Target, the CSON014967 protein of Culicoides sonorensis: MNFLAKILFVALMIFGTEAAPSETKDVNCHHIPKTALNTTCCMAPEVISKSVIKQCEEDAEGQNYNEVMKECVTTACVIEKSDFMKDKEFSQELLLSHIATSLGDQPKWNDLIGSAVKICIKKGMEQHEKIIKMFAKSPFGINADECNPVPMYVANCVDAEILVNCPEKSWNDEKSCKSWRRYLSKCDIFENIPTIDLKVEEANLE

Starting nanobody, with residues numbered sequentially along the chain: QVQLVESGGGLVQVGGSLRLSCVVSGSIFSGSSMGWYRQAPGKRREMVADITSDGSTNYAGSVKGRFTISRDNAKKTSYLQMNNVKPEDTGVYYCRLLSFVDYWGQGTQVTVSS

Every structure and outcome here reflects how a prediction model sees the interface, and none is a laboratory measurement.

## Step 1: Positions 32 and 100

Q: What does S32R+F100Y do to the starting nanobody?

A: Predicted binding is weaker. The binder's Ser32, in CDR1, only grazes target His128 and Glu129, while its Phe100, in CDR3, nestles against target Phe90, Ile121, Val150, Pro151 and Val154. The variant cannot be placed reliably. A hydroxyl may sit badly in that hydrophobic pocket, but the bulky arginine could also be responsible.

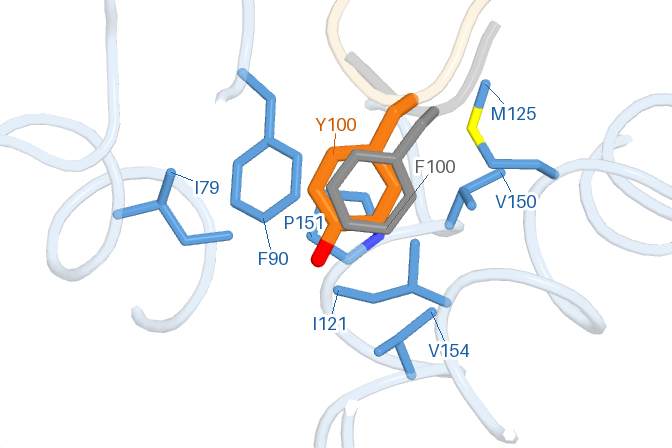
F100Y, with the old side chain gray, the new one orange, and target residues including Phe90, Ile121 and Val150 blue. Here and below, any dashes link polar atoms that lie close in one sampled model; the text goes by what most predictions agree on, which may be fewer bonds.

## Step 2: Position 31

Q: How does G31R fare in CDR1?

A: Predicted affinity is essentially unchanged. Arginine keeps glycine's backbone hydrogen bond to target His128 and adds no contact, while binder Phe100 loses touch with target Val150. The starting design remains the current lead.

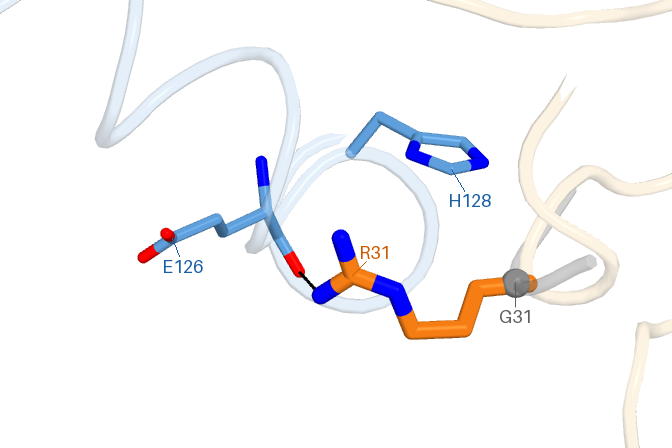
G31R beside target Glu126 and His128.

## Step 3: Positions 32 and 100

Q: What about S32H+F100W?

A: The predicted effect is neutral. Binder His32 hydrogen-bonds to target His128 and rests against it. Binder Trp100 keeps the pocket contacts and extends them to target Ile79, Gly124 and Met125, although binder Val2 leaves target Glu89. The pocket seems to accept a larger ring, but more contacts do not guarantee improvement, and the pair is dropped.

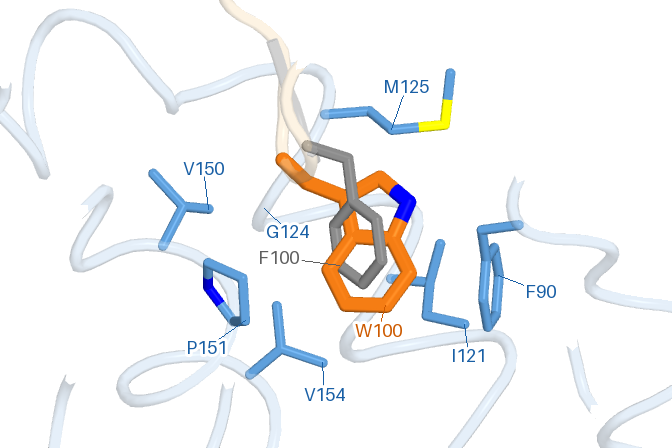
F100W among target residues including Phe90, Ile121, Gly124 and Met125.

## Step 4: Positions 26 and 98

Q: What happens with G26A+L98A?

A: Predicted affinity rises. Binder position 26, in CDR1, has no lasting target contact either way. In CDR3, Ala98 keeps the backbone hydrogen bond to target His128 but gives up leucine's contact with target Ile132. These contacts do not explain the gain, and neither mutation can be credited alone. Both enter the current lead.

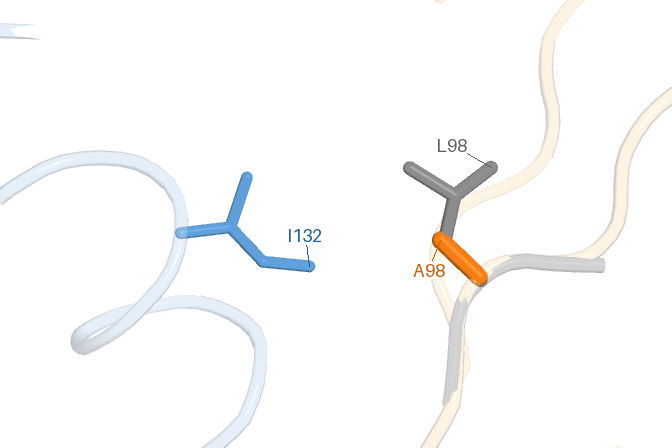
L98A next to target Ile132.

## Step 5: Position 28

Q: Does I28V, in CDR1, make a difference?

A: Predicted binding holds steady. Neither isoleucine nor valine maintains contact with the target here, so removing one carbon probably matters little. The current lead keeps Ile28.

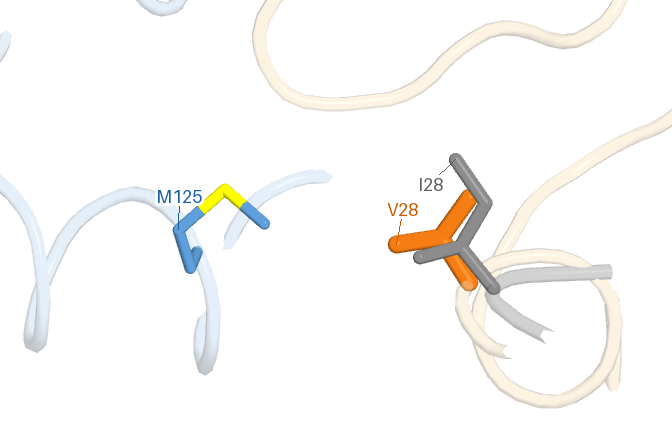
I28V with target Met125.

## Step 6: Positions 99 and 100

Q: How does CDR3 respond to S99P+F100R?

A: Predicted affinity falls sharply. In the current lead, binder Ser99 makes a backbone hydrogen bond to target Asn148, and Phe100 fills its pocket, now including target Met125. The variant has no dependable docking position. Proline restricts the backbone and lacks an amide hydrogen, while arginine brings charge to a greasy site, so either could be at fault.

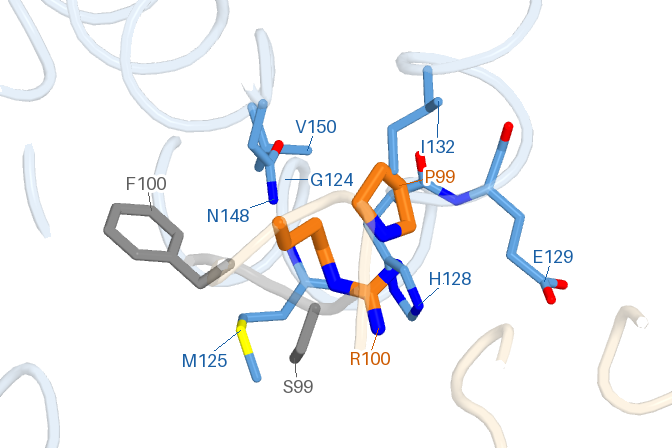
S99P+F100R laid onto the earlier design's pose, near target Met125, His128, Asn148 and Val150.

## Step 7: Positions 99 and 102

Q: And S99L+D102N?

A: The predicted effect is strongly negative. Both original CDR3 residues hydrogen-bond to target Asn148, Ser99 through the backbone, and Asp102 also leans against it. The variant's placement is too uncertain to read contacts from. Leucine's bulk or the loss of aspartate's charge might disturb this anchor.

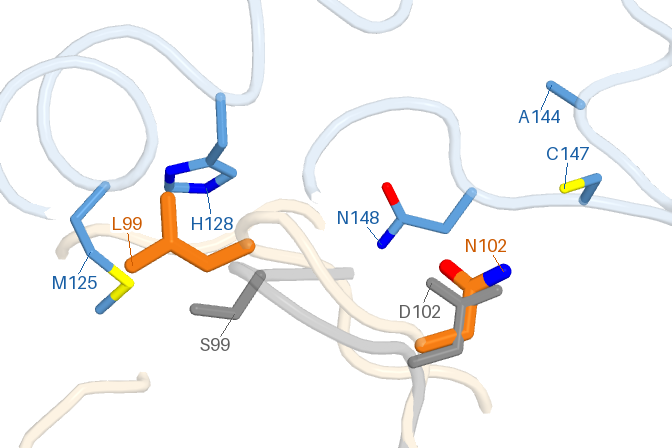
S99L+D102N laid onto the earlier design's pose, near target His128, Ala144 and Asn148.

## Step 8: Position 99

Q: What does S99E do by itself?

A: There is no appreciable change in predicted affinity. Binder Glu99 preserves the backbone bond to target Asn148 and adds contact with target His128. The position evidently has room for a longer side chain, but the current lead keeps serine.

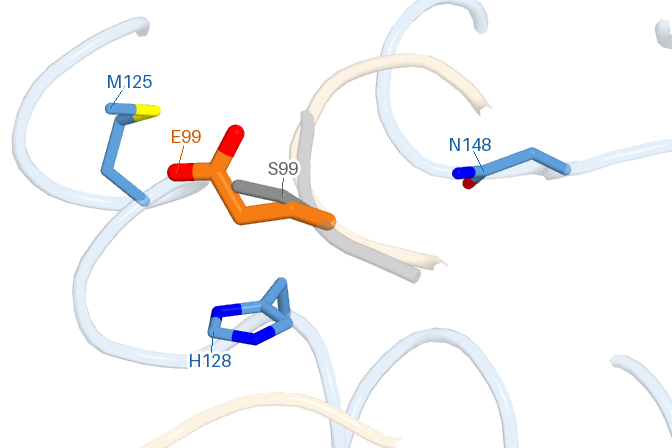
S99E with target Met125, His128 and Asn148.

## Step 9: Position 53

Q: What follows from S53Y in CDR2?

A: Predicted binding is much weaker. Binder Ser53 holds Glu129, on a target helix, through both a backbone and a side-chain hydrogen bond. With tyrosine, no convincing complex emerges. Its hydroxyl sits at the far end of a ring, probably too distant to substitute for serine's.

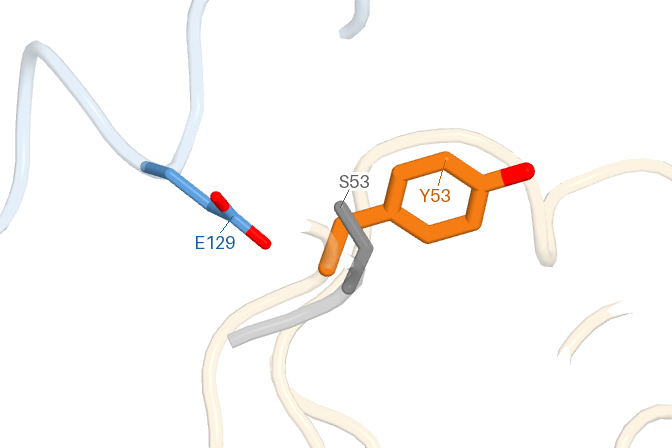
S53Y beside target Glu129.

## Step 10: Position 32

Q: How does S32D compare with the current lead?

A: Predicted affinity decreases greatly. Like serine, binder Asp32 only brushes target His128 and Glu129, but neighbouring binder Ser33 loses its backbone hydrogen bond to Glu129. Repulsion between the two carboxylates is a plausible cause.

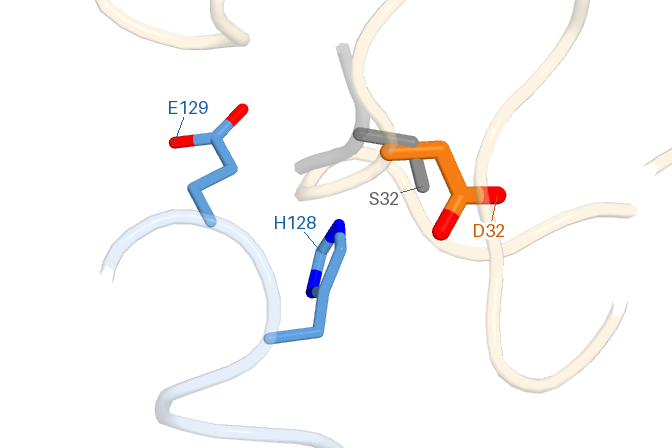
S32D near target His128 and Glu129.

## Step 11: Position 96

Q: What comes of R96K at the base of CDR3?

A: The predicted effect is positive. Lysine keeps the positive charge and, like arginine, hydrogen-bonds to the backbone of Ala144 in a target loop. Its slimmer end may fit more easily, though the unchanged contacts offer no explanation. Lys96 joins the current lead.

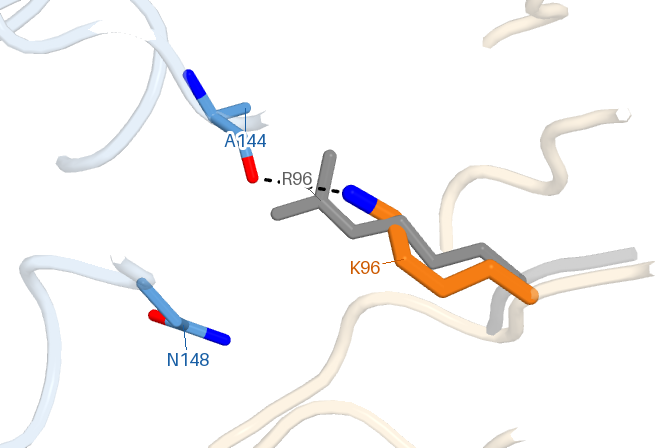
R96K with target Ala144 and Asn148.

## Step 12: Position 53

Q: What does S53Y do now that the binder carries Lys96?

A: Once again, predicted affinity falls steeply. This time the contacts are readable: binder Tyr53 retains the backbone bond to target Glu129 but loses the side-chain one. Binder Ser32 gains a backbone bond to target His128, and binder Thr52 meets Glu129, yet these apparently cannot replace serine's grip.

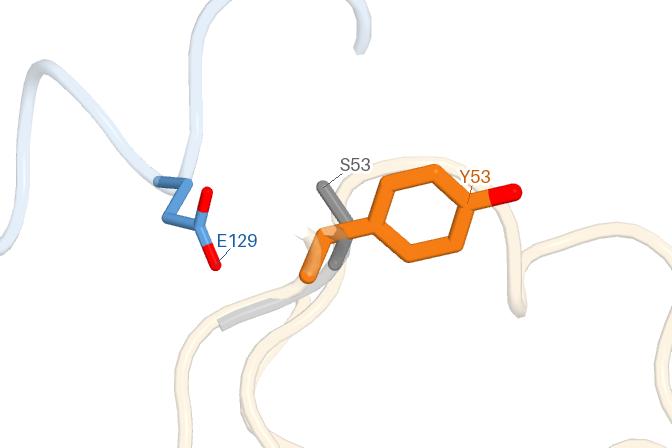
S53Y and target Glu129.

## Step 13: Positions 31 and 103

Q: What is the result of G31T+Y103N?

A: Predicted binding is far weaker. Binder Thr31 maintains the backbone bond to target His128, but binder Ser32 loses a hydrogen bond to that histidine. At the end of CDR3, Tyr103 lies against target Glu89, whereas Asn103 merely skims target Lys88. Losing the broad ring may be costly, although the two mutations are not separated.

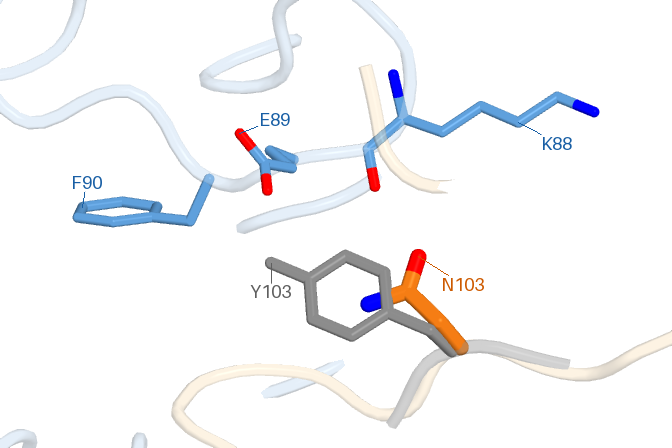
Y103N beside target Lys88, Glu89 and Phe90.

## Step 14: Position 100

Q: How does F100H fare?

A: The predicted effect is heavily negative. Binder Phe100 contacts six nonpolar target residues, and with histidine the model finds no trustworthy arrangement. Since tryptophan is tolerated in step 3, the pocket seems to need a large, hydrophobic ring, and histidine's is small and polar.

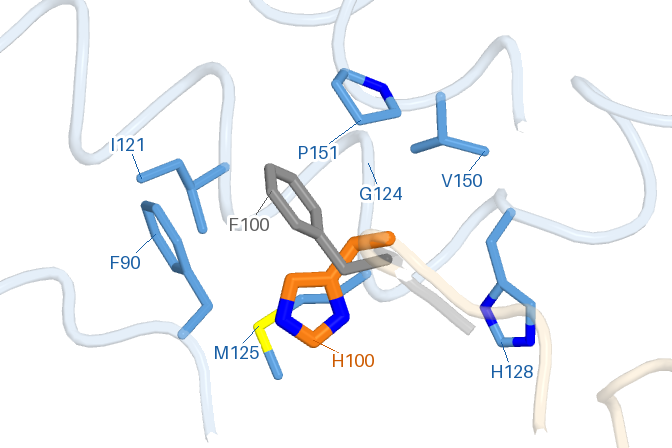
F100H among target residues including Phe90, Ile121, Met125 and Val150.

## Step 15: Positions 31 and 99

Q: What happens with G31R+S99V?

A: Predicted affinity increases substantially. Binder Arg31 and Val99 keep their backbone bonds to target His128 and Asn148, respectively, and valine adds packing against target Met125 and His128. Binder Ile28 now reaches His128 too, while binder Asp102 loses its packing on Asn148 but keeps the hydrogen bond.

G31R alone is neutral in step 2, which points toward valine's compact, nonpolar side chain. However, that test uses an earlier design, and S99V is never tried alone. Both mutations enter the current lead.

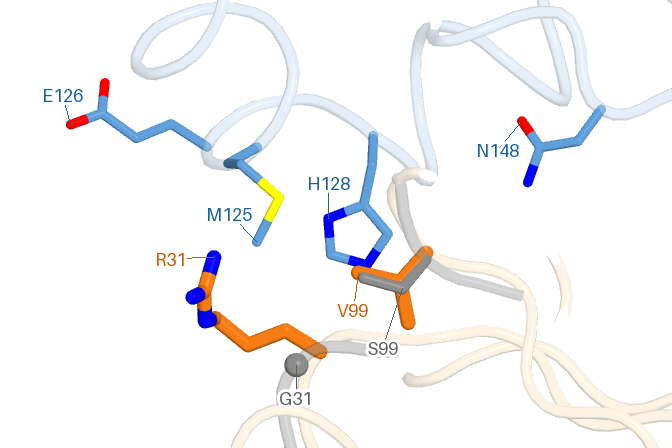
G31R+S99V with target Met125, Glu126, His128 and Asn148.

## Step 16: Position 53

Q: What about S53N?

A: Predicted affinity falls a long way. Like tyrosine, binder Asn53 keeps only the backbone bond to target Glu129. Binder Ile28 and Ser32 also let go of target His128, and binder Lys96 releases target Ala144, despite new contacts from binder Val2, Ser33 and Thr52. Serine's short reach seems to matter more than polarity alone.

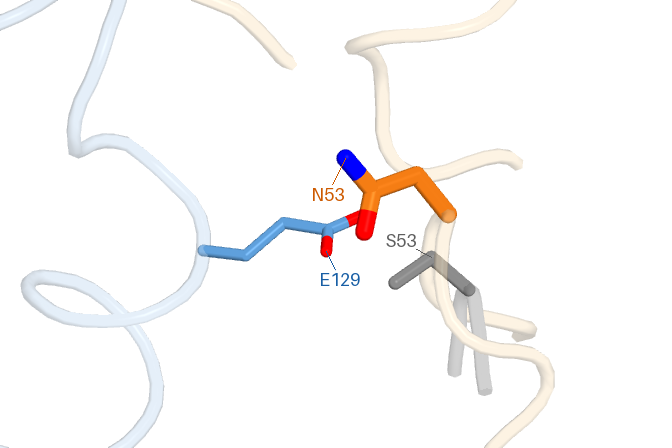
S53N next to target Glu129.

## Step 17: Positions 96 and 99

Q: How does K96R+V99D compare?

A: Predicted binding is weaker. Binder Arg96 still bonds to target Ala144 and binder Asp99 to target Asn148, but valine's packing on target Met125 and His128 disappears. Binder Ile28 and Ser32 lose His128, and binder Val2 loses its bond to target Glu89, while binder Thr52 and Asp102 gain some packing. Undoing step 11 and removing a nonpolar contact may both contribute, and neither mutation is kept.

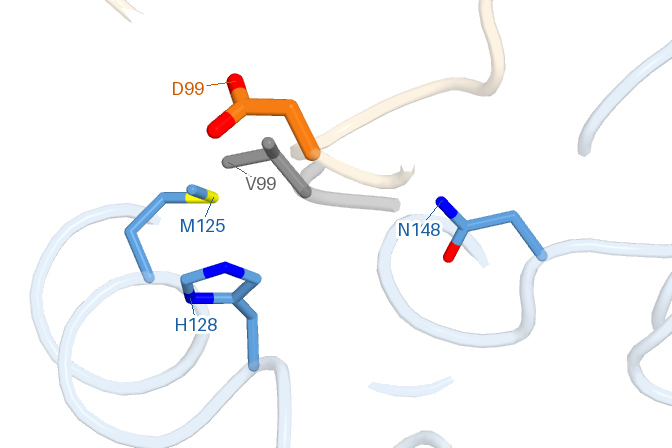
V99D with target Met125, His128 and Asn148.

## Step 18: Positions 31 and 102

Q: What does R31Y+D102S do?

A: Predicted affinity decreases markedly. In the current lead, binder Arg31 makes a backbone bond to target His128, and binder Asp102 hydrogen-bonds to target Asn148. The variant settles into no reliable pose. Serine may be a poor stand-in for the carboxylate, or tyrosine may crowd CDR1.

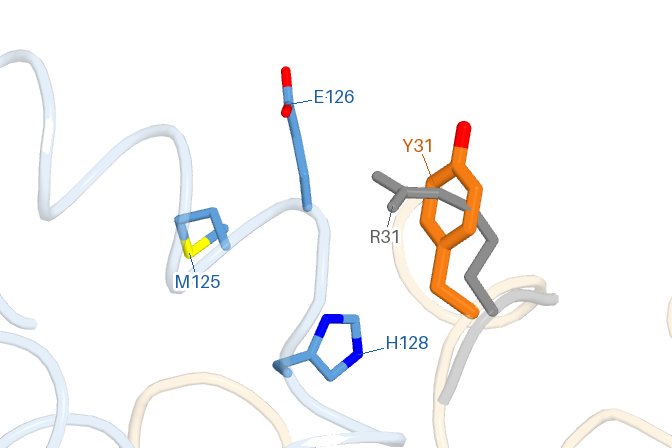
R31Y laid onto the earlier design's pose, near target Met125, Glu126 and His128.

## What this target wants

The best design comes from step 15 and carries G26A+G31R+R96K+L98A+S99V. Its interface is modelled with confidence, and its predicted binding is far stronger than that of the starting nanobody.

Final sequence: QVQLVESGGGLVQVGGSLRLSCVVSASIFSRSSMGWYRQAPGKRREMVADITSDGSTNYAGSVKGRFTISRDNAKKTSYLQMNNVKPEDTGVYYCKLAVFVDYWGQGTQVTVSS

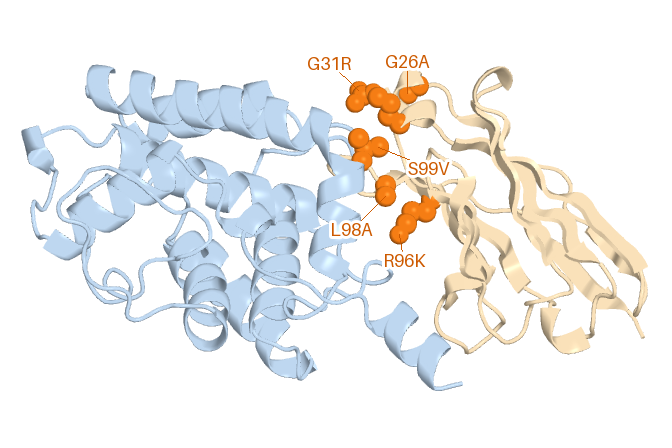
The final complex, with the target pale blue, the binder pale orange, and side chains that differ from the start as orange spheres.

In CDR3, the predictions favor a large hydrophobic ring at binder position 100, facing target Phe90, Met125, Val150, Pro151 and Val154. Beside it they favor Val99, in combination with Arg31, against target Met125 and His128. Lysine is preferred over arginine at binder position 96, opposite target Ala144, and Ala98 is favored together with Ala26.

Along the target helix bearing His128 and Glu129, the predictions favor small hydrogen-bonding side chains, above all the binder's Ser53, accompanied by Ser32 and Ser33. Binder Asp102, on target Asn148, and Tyr103, on target Glu89, look worth keeping, though each is changed only as part of a pair. The framework's Tyr37 and Met47 contact target Asp145 but remain untested.

The clearest things to avoid in the binder are histidine at 100, aspartate at 32, and tyrosine or asparagine at 53. With less certainty, the predictions also disfavor tyrosine or arginine at 100 and proline, leucine or aspartate at 99, all seen only alongside another mutation.